The target was the bacterial gliding motility lipoprotein GldH: MRSSWLLILGLFIFTACGEQPLYEKVVSFDGKQWKQDVTPVFKVKIDNVDVNYNFTLNIRTTTDYKYSNLWIFLKTETPDGQVERKPFQILIANPDGSWVGNKTGTVVETPLVFRHRKLPLKGEYTFTVEQGITHSEVDEVLDIGFRVEVAKSDEETN

The starting design was a 92-residue minibinder: MDKEELREAFEELLEEVKEASSPEEVIEILSELGDNIKLISIDLVYKFPKKSPQINMAFEYKFDDEDVLPYYILVELEKDGDTYTVEGVALK

A model of the two together, with the target as the first chain:
Amino acid sequence: MRSSWLLILGLFIFTACGEQPLYEKVVSFDGKQWKQDVTPVFKVKIDNVDVNYNFTLNIRTTTDYKYSNLWIFLKTETPDGQVERKPFQILIANPDGSWVGNKTGTVVETPLVFRHRKLPLKGEYTFTVEQGITHSEVDEVLDIGFRVEVAKSDEETN
Amino acid sequence: MDKEELREAFEELLEEVKEASSPEEVIEILSELGDNIKLISIDLVYKFPKKSPQINMAFEYKFDDEDVLPYYILVELEKDGDTYTVEGVALK
């Protein structure tokens, strides 16, 4: 009994030490349509400025998505009110039609990852995602997820 | 130019851009916005299920006032036989 409990406890402790994100939120679009005036907003509180962070923007589309790419703008506001807005092109499908991201059933999940970012200020950071298309809406976009994690290592050189 | 002047200049060029038949023509037309506009991306993309080729162009306009965030002009061209047709244009 005692050794069996130790084995069970060891397994439980091991799985309980798994990583969890500092922040994770998903914004879903009604009717699988990302309309031009809908701009998902993510507010992340940062208390530790001595570590690096990884940010993942996850785009989930259906297998009926019509284009090989999706342009977005990421607007970032720091706690002191400084604002940056940058365009990003997300590759959804390869030229041969295969998906760049992970397909599960009729859903394709495509990440845009920002690694090893140092954030100089404590406080609330606001990230706003804007669609960067020429039309009023993008069909077959299910949701946008935003995930923030402490980066494990920044010792890589060159 | 400031934001409103750029928007007005873009609107004046919009019909010419929509009538362009090549990426080279789009570049020529938008060059009328002066030295602050630059092509930052030109990509071949595909429209499914037919795998129709499309050229996506992105231009960045940097204002002289560095405190003003850049604007972007996006142009989408679809290949139609031996020519291109502009399918979308936006100022963002």

The site combined target strands bearing Asn69, Trp71, Phe73, Pro87 and Gln89 with loops around Lys66 to Ser68, Ala93 to Gly97 and Gly132 to His135. Every structure and change in binding here was predicted, not measured. Each step replaced binder residues in the template, meaning the best design so far.

Step 1 was Tyr46His/Tyr72Val/Ala90Gly. Tyr46 had hydrogen-bonded to target Ser68 and rested on Pro95, Tyr72 lay against target Phe73 and Pro87, and Ala90 met target Thr134. The predicted outcome was a large loss. His46 touched only target Tyr67, while Val72 and Gly90 made no lasting contact. Shrinking these side chains probably removed too much interface, though the blame could not be divided.

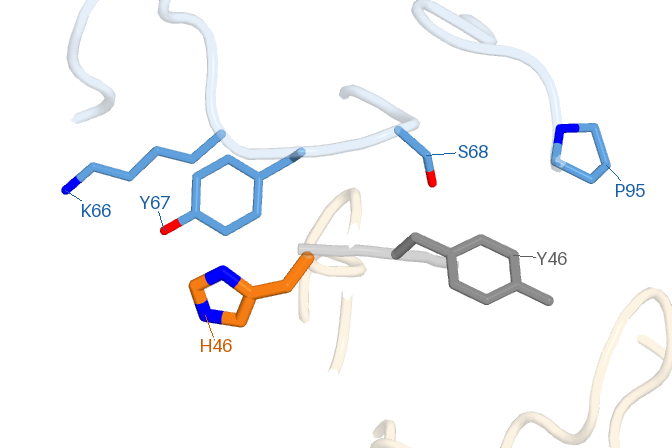
Tyr46His, old side chain in gray and new in orange, with target Lys66, Tyr67, Ser68 and Pro95 in blue. The close-ups each come from a single predicted structure, whose polar contacts are dashed; only those that persist from model to model count as bonds in the text.

Step 2 was Phe48Met/Leu69Lys/Glu87Asp. Phe48 had made a backbone hydrogen bond with target Lys66 and nestled among Lys66, Tyr67, Ser68, Ala93 and Gly97. Leu69 touched target Val83, and Glu87 grazed target His135. The variant was modelled as a far worse binder than the template. Met48 held only Lys66, and although Lys69 added a hydrogen bond to the Val83 backbone, losing the broad aromatic contact may have mattered more.

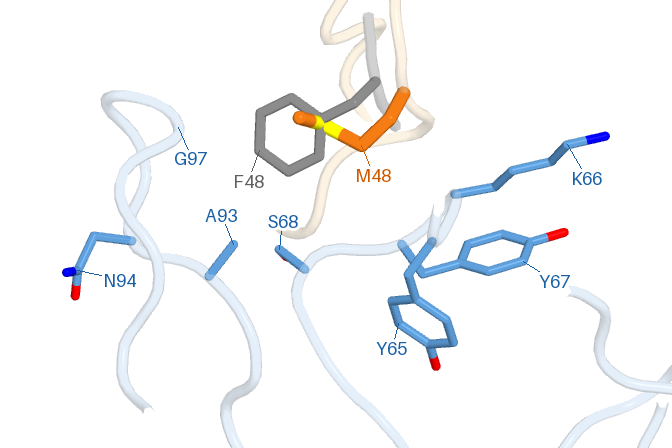
Phe48Met with target Tyr65 to Ser68, Ala93, Asn94 and Gly97.

Step 3 was Asp2Asn, at a loop residue with no persistent target contact. Predicted binding appeared essentially unaffected, and the template stayed. Asn2 was equally uninvolved, so this charge presumably mattered little.

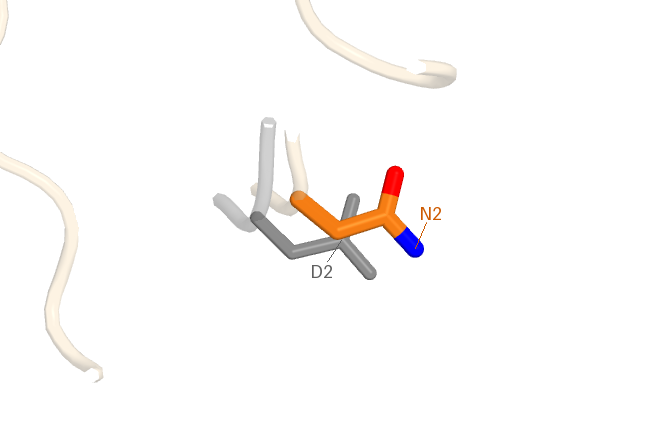
Asp2Asn, with no target residue near enough to draw.

Step 4 was Lys47Leu/Tyr72Leu. Lys47 had leaned on target Tyr67, and Tyr72 on target Phe73 and Pro87. So edited, the binder was expected to bind far less strongly. No reliable complex emerged, leaving no contacts to interpret, but both losing variants at position 72 had now given up its ring.

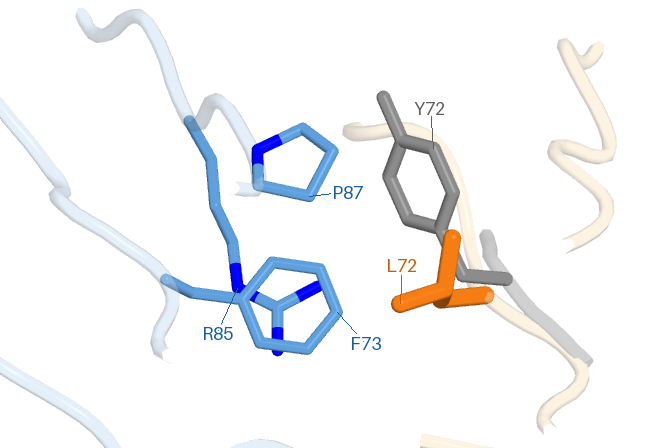
Tyr72Leu with target Phe73, Arg85 and Pro87.

Step 5 was Val45Pro/Asn56Arg/Lys92Glu. Val45 had touched target Asn69, which Asn56 only brushed, while Lys92 lay against target Phe73 and hydrogen-bonded to the Ile133 backbone. The computed outcome was a large loss, with no trustworthy placement on the target. Proline lacks a backbone NH and could have disrupted the first strand, and glutamate cannot donate lysine's hydrogen bond. Either was a plausible cause.

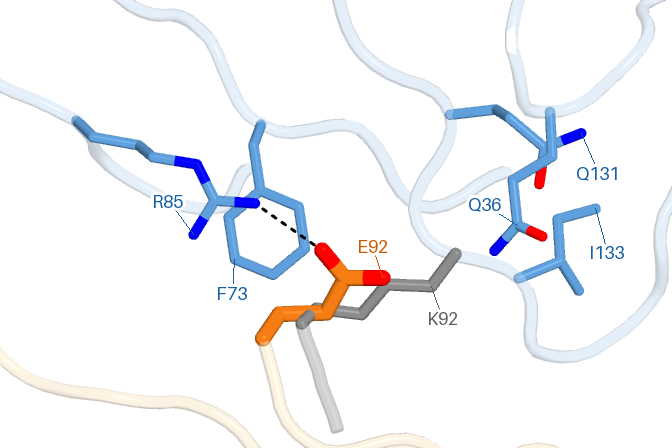
Lys92Glu with target Gln36, Phe73, Arg85, Gln131 and Ile133.

Step 6 was Pro53Lys/Asp67Asn, in the binder's second strand and a loop, neither in regular contact with the target. This variant was predicted to be a far better binder and became the template. The new residues also stayed off the target, but Val45 gained contact with target Tyr67, and Lys92 a hydrogen bond to target Gln131. Removing a strand proline or making the net charge less negative may have helped indirectly.

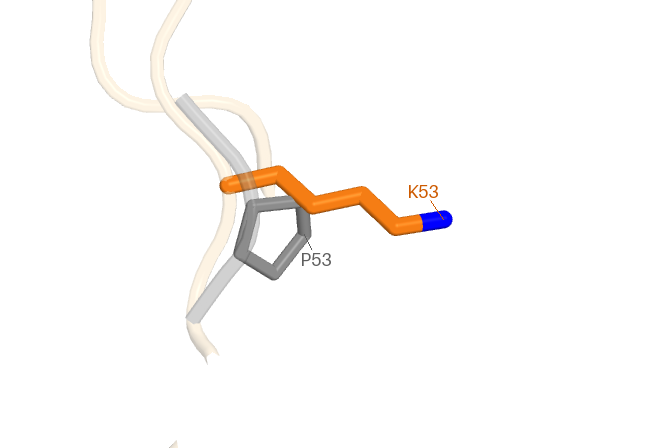
Pro53Lys, with no target residue within drawing range.

Step 7 was Phe48Leu, at the loop residue seated against target Tyr67, Ser68, Ala93 and Gly97. Modelled binding appeared diminished. Leu48 kept the backbone bond to target Lys66 and touched Tyr67 and Trp99, but like methionine it missed Ser68, Ala93 and Gly97. A flat ring seemed to fill this spot better than an aliphatic chain.

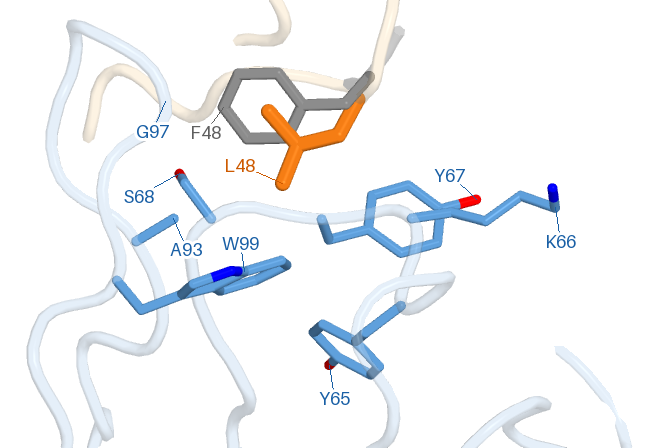
Phe48Leu with target Tyr65 to Ser68, Ala93, Gly97 and Trp99.

Step 8 was Ser41Leu/Val89His. Ser41 had sat against target Trp71, and Val89 skimmed target Thr134. The edited binder was expected to bind less strongly. Leu41 reached both Trp71 and Pro87 on the target, and His89 stayed marginal, while Lys92 lost its bond to target Gln131. The added bulk may have shifted the fit.

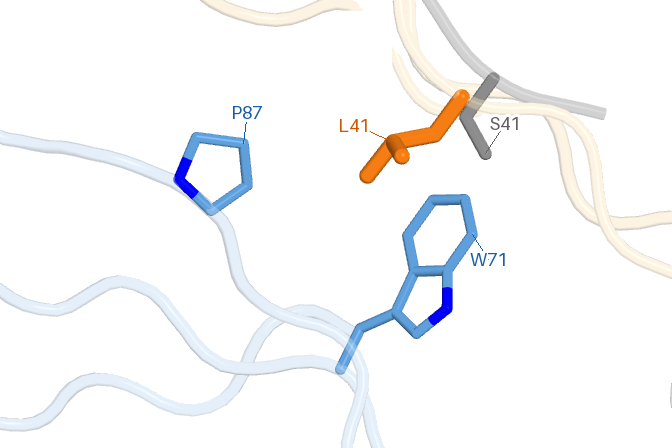
Ser41Leu with target Trp71 and Pro87.

Step 9 was Ile40Val/Leu44Gln/Glu76Leu. Ile40 and Leu44 had lightly touched target Pro87 and Ser68, respectively, whereas Glu76 hydrogen-bonded to target Thr134 and His135. The predicted outcome was a large loss. Val40 and Gln44 fell out of contact, and Leu76 only grazed its former partners. Losing the carboxylate's hydrogen bonds was the likeliest cause.

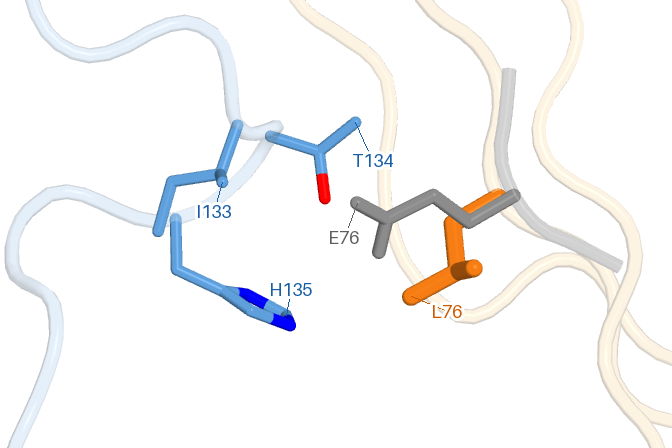
Glu76Leu with target Ile133, Thr134 and His135.

Step 10 was Tyr72Met, in the third strand opposite target Phe73 and Pro87. The variant was computed to be a far worse binder than the template. Met72 still reached both, but binder Ala58 lost contact with target Trp71. This lone replacement suggested, in line with valine and leucine, that hydrophobicity could not substitute for tyrosine's rigid ring.

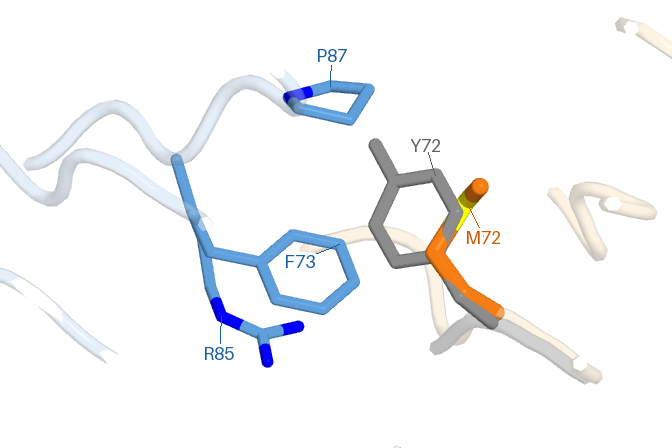
Tyr72Met with target Phe73, Arg85 and Pro87.

Step 11 was Tyr46Lys/Lys51Asn. Tyr46 had hydrogen-bonded to target Ser68 and covered Pro95, while Lys51 now only brushed target Pro95 and Asp96. Predicted binding appeared greatly diminished. Lys46 kept the Ser68 bonds and added one to the Pro95 backbone, but Asn51 lost contact and Lys92 released target Gln131. A six-membered ring against the proline may have been worth more than the extra bond, though position 51 could share the blame.

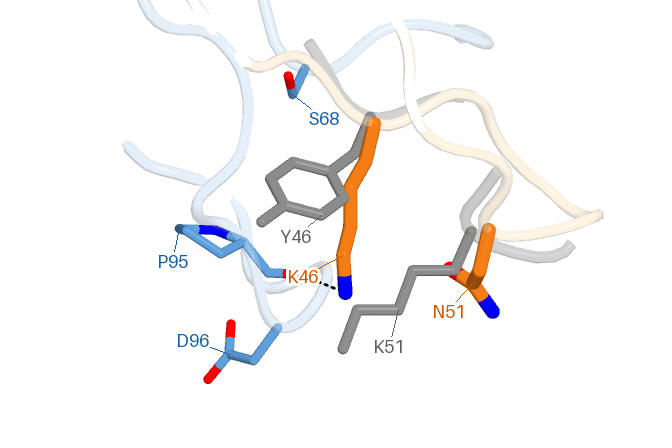
Tyr46Lys/Lys51Asn with target Ser68, Pro95 and Asp96.

Step 12 was Leu74Met, at a third-strand residue touching target Phe73, Gly132 and Ile133. With it, the binder was expected to bind more strongly, and it became the template. Met74 traded those partners for target Trp71, and Asn56 gained a hydrogen bond to target Asn69, although the contacts gained in step 6 lapsed. The flexible sulfur-bearing chain probably suited the tryptophan ring.

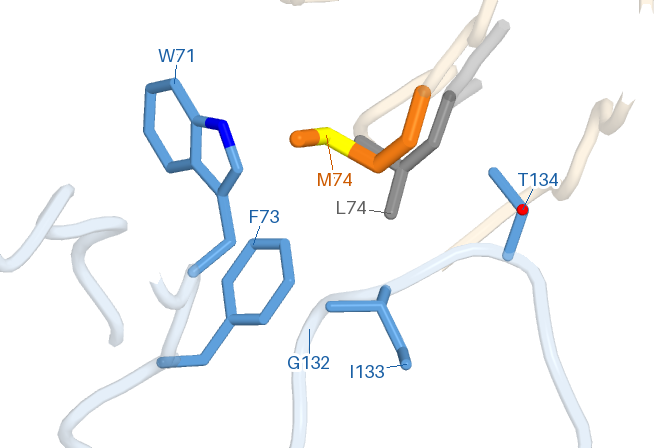
Leu74Met with target Trp71, Phe73 and Gly132 to Thr134.

Step 13 was Lys47Asp, in the first strand beside target Tyr67. The modelled outcome was a loss. Asp47 still touched Tyr67, but neighboring Phe48 lost its packing against target Lys66. Aspartate is short and a poor strand former, which may have unsettled this edge.

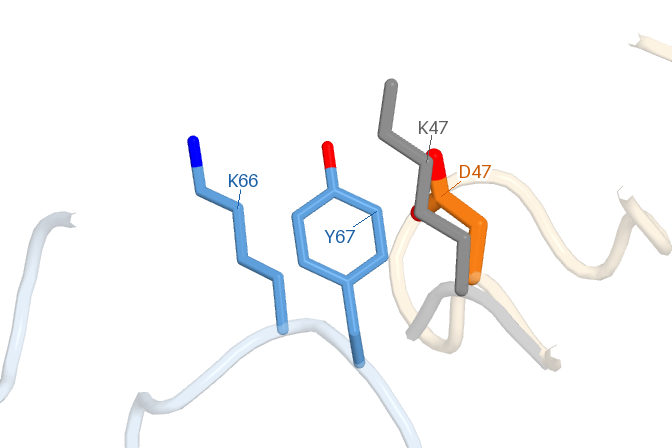
Lys47Asp with target Lys66 and Tyr67.

Step 14 was Ile40Val/Ala58Leu/Tyr71Glu. Ile40 had grazed target Pro87, Ala58 touched target Trp71, and the binder's Tyr71 had no stable contact. The variant was predicted to be a better binder and became the template. Val40 and Glu71 lay clear of the target, while Leu58 spanned target Trp71 and Pro87. Met74 also reached target Thr134, and Glu76 bonded to that residue's backbone. Fuller hydrophobic packing by Leu58 was the natural explanation, though it was not tested alone.

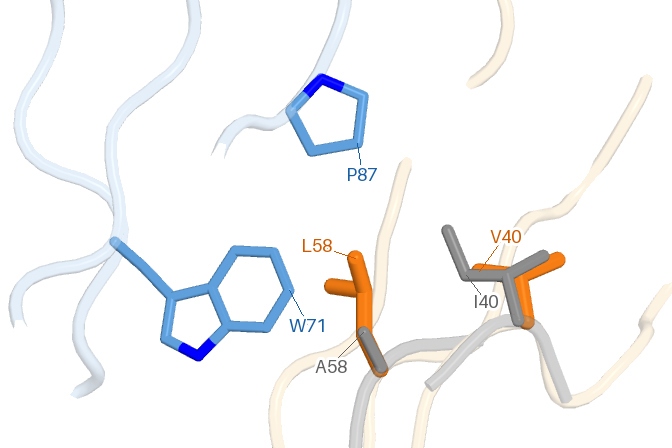
Ala58Leu and Ile40Val with target Trp71 and Pro87.

Step 15 was Ser41Lys/Glu76Lys. Ser41 had adjoined target Trp71, and Glu76 hydrogen-bonded to target Thr134 and His135. Computed binding appeared greatly diminished. Lys41 still met Trp71, but Lys76, like leucine earlier, made only glancing contact, and Asn56 lost its bond to target Asn69. The Thr134 loop seemed to need a hydrogen-bond acceptor, and bulk at 41 may have added to the cost.

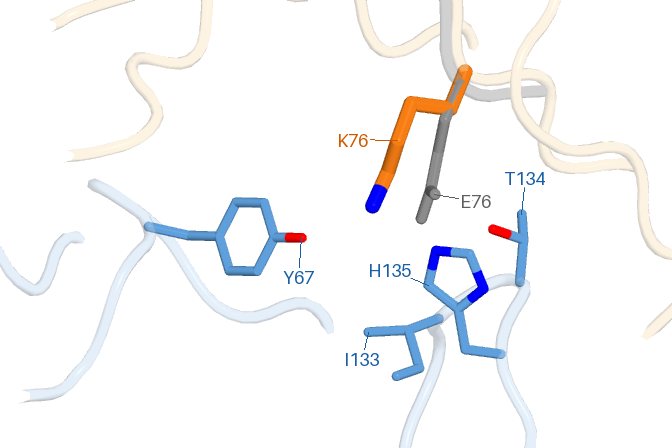
Glu76Lys with target Tyr67, Ile133, Thr134 and His135.

Step 16 was Asp43Glu/Lys47Glu. Asp43 had hydrogen-bonded to target Gln89, and Lys47 rested on target Tyr67. The edited binder was expected to bind about as strongly, so the template stayed. Glu43 kept its bond and reached target Trp71, while Glu47 kept Tyr67 and formed a salt bridge with target Lys66. Unless Glu43 masked a cost, aspartate's trouble at 47 was probably shape rather than charge.

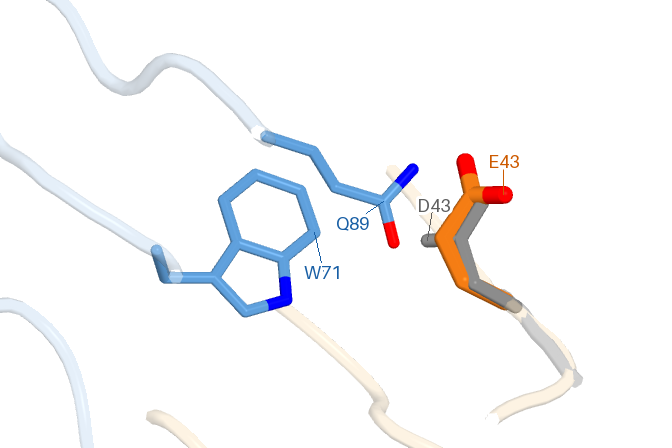
Asp43Glu with target Trp71 and Gln89.

Step 17 was Lys92Arg. Lys92 had lain against target Phe73 and Gly132 and hydrogen-bonded to the Gln131 and Ile133 backbones. The predicted outcome was no real change, and lysine stayed. Arg92 preserved those bonds and formed a salt bridge with target Glu130, but approached the like charge of target Arg85. The two effects may have cancelled.

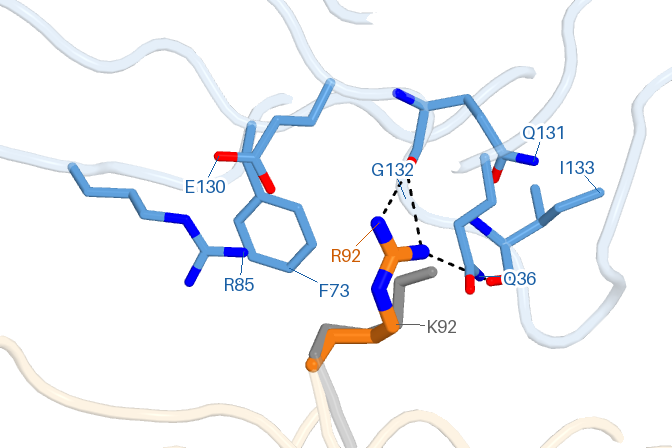
Lys92Arg with target Gln36, Phe73, Arg85 and Glu130 to Ile133.

Step 18 was Ser41Met/Leu58Glu. Both old residues had touched target Trp71, and Leu58 also met target Pro87. The variant was modelled as a far worse binder than the template. Those contacts persisted, but Asn56 lost its hydrogen bonds to target Asn69 and Trp71, and Met74 left target Thr134. A carboxylate on this nonpolar patch was probably costly, as crowding by Met41 may have been.

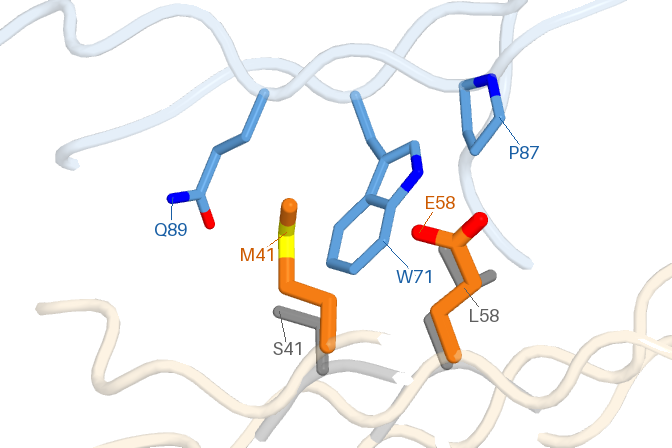
Leu58Glu and Ser41Met with target Trp71, Pro87 and Gln89.

The best design came from step 14. It carried Ile40Val/Pro53Lys/Ala58Leu/Asp67Asn/Tyr71Glu/Leu74Met and was predicted to bind far better than the start, with a confidently modelled interface: MDKEELREAFEELLEEVKEASSPEEVIEILSELGDNIKLVSIDLVYKFPKKSKQINMLFEYKFDDENVLPEYIMVELEKDGDTYTVEGVALK

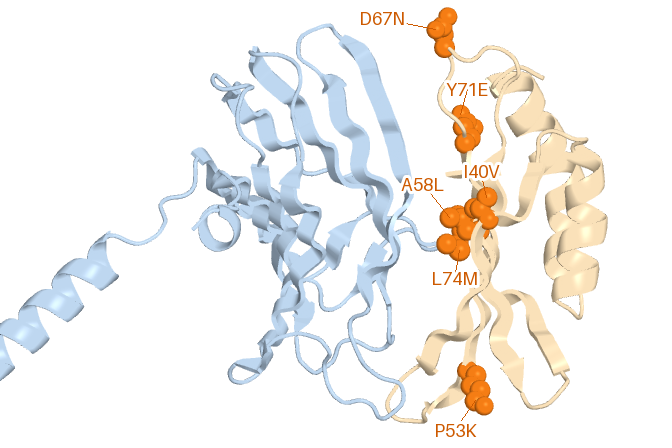
The final complex, target pale blue and binder pale orange, with side chains that differ from the start as orange spheres.

For this target, the predictions favored aromatic rings at binder positions 48 and 72, facing the target's Tyr67 region and its Phe73 and Pro87, respectively. Less directly, they favored tyrosine at 46, its backbone paired with target Ser68. Around target Trp71 they preferred methionine at 74 and probably leucine at 58, with a small serine at 41, since every larger residue there came in a losing combination.

The favored polar contacts were glutamate at 76 for target Thr134 and His135, lysine or arginine at 92 for the backbone of the same target loop, an acid at 43 for target Gln89, and asparagine at 56 for target Asn69 and Trp71. Lys53 and Asn67 helped as a pair without touching the target. The predictions argued against giving up the aromatic rings or putting aspartate at 47 and, more tentatively, against proline at 45, a charge at 58 or removing the acid at 76.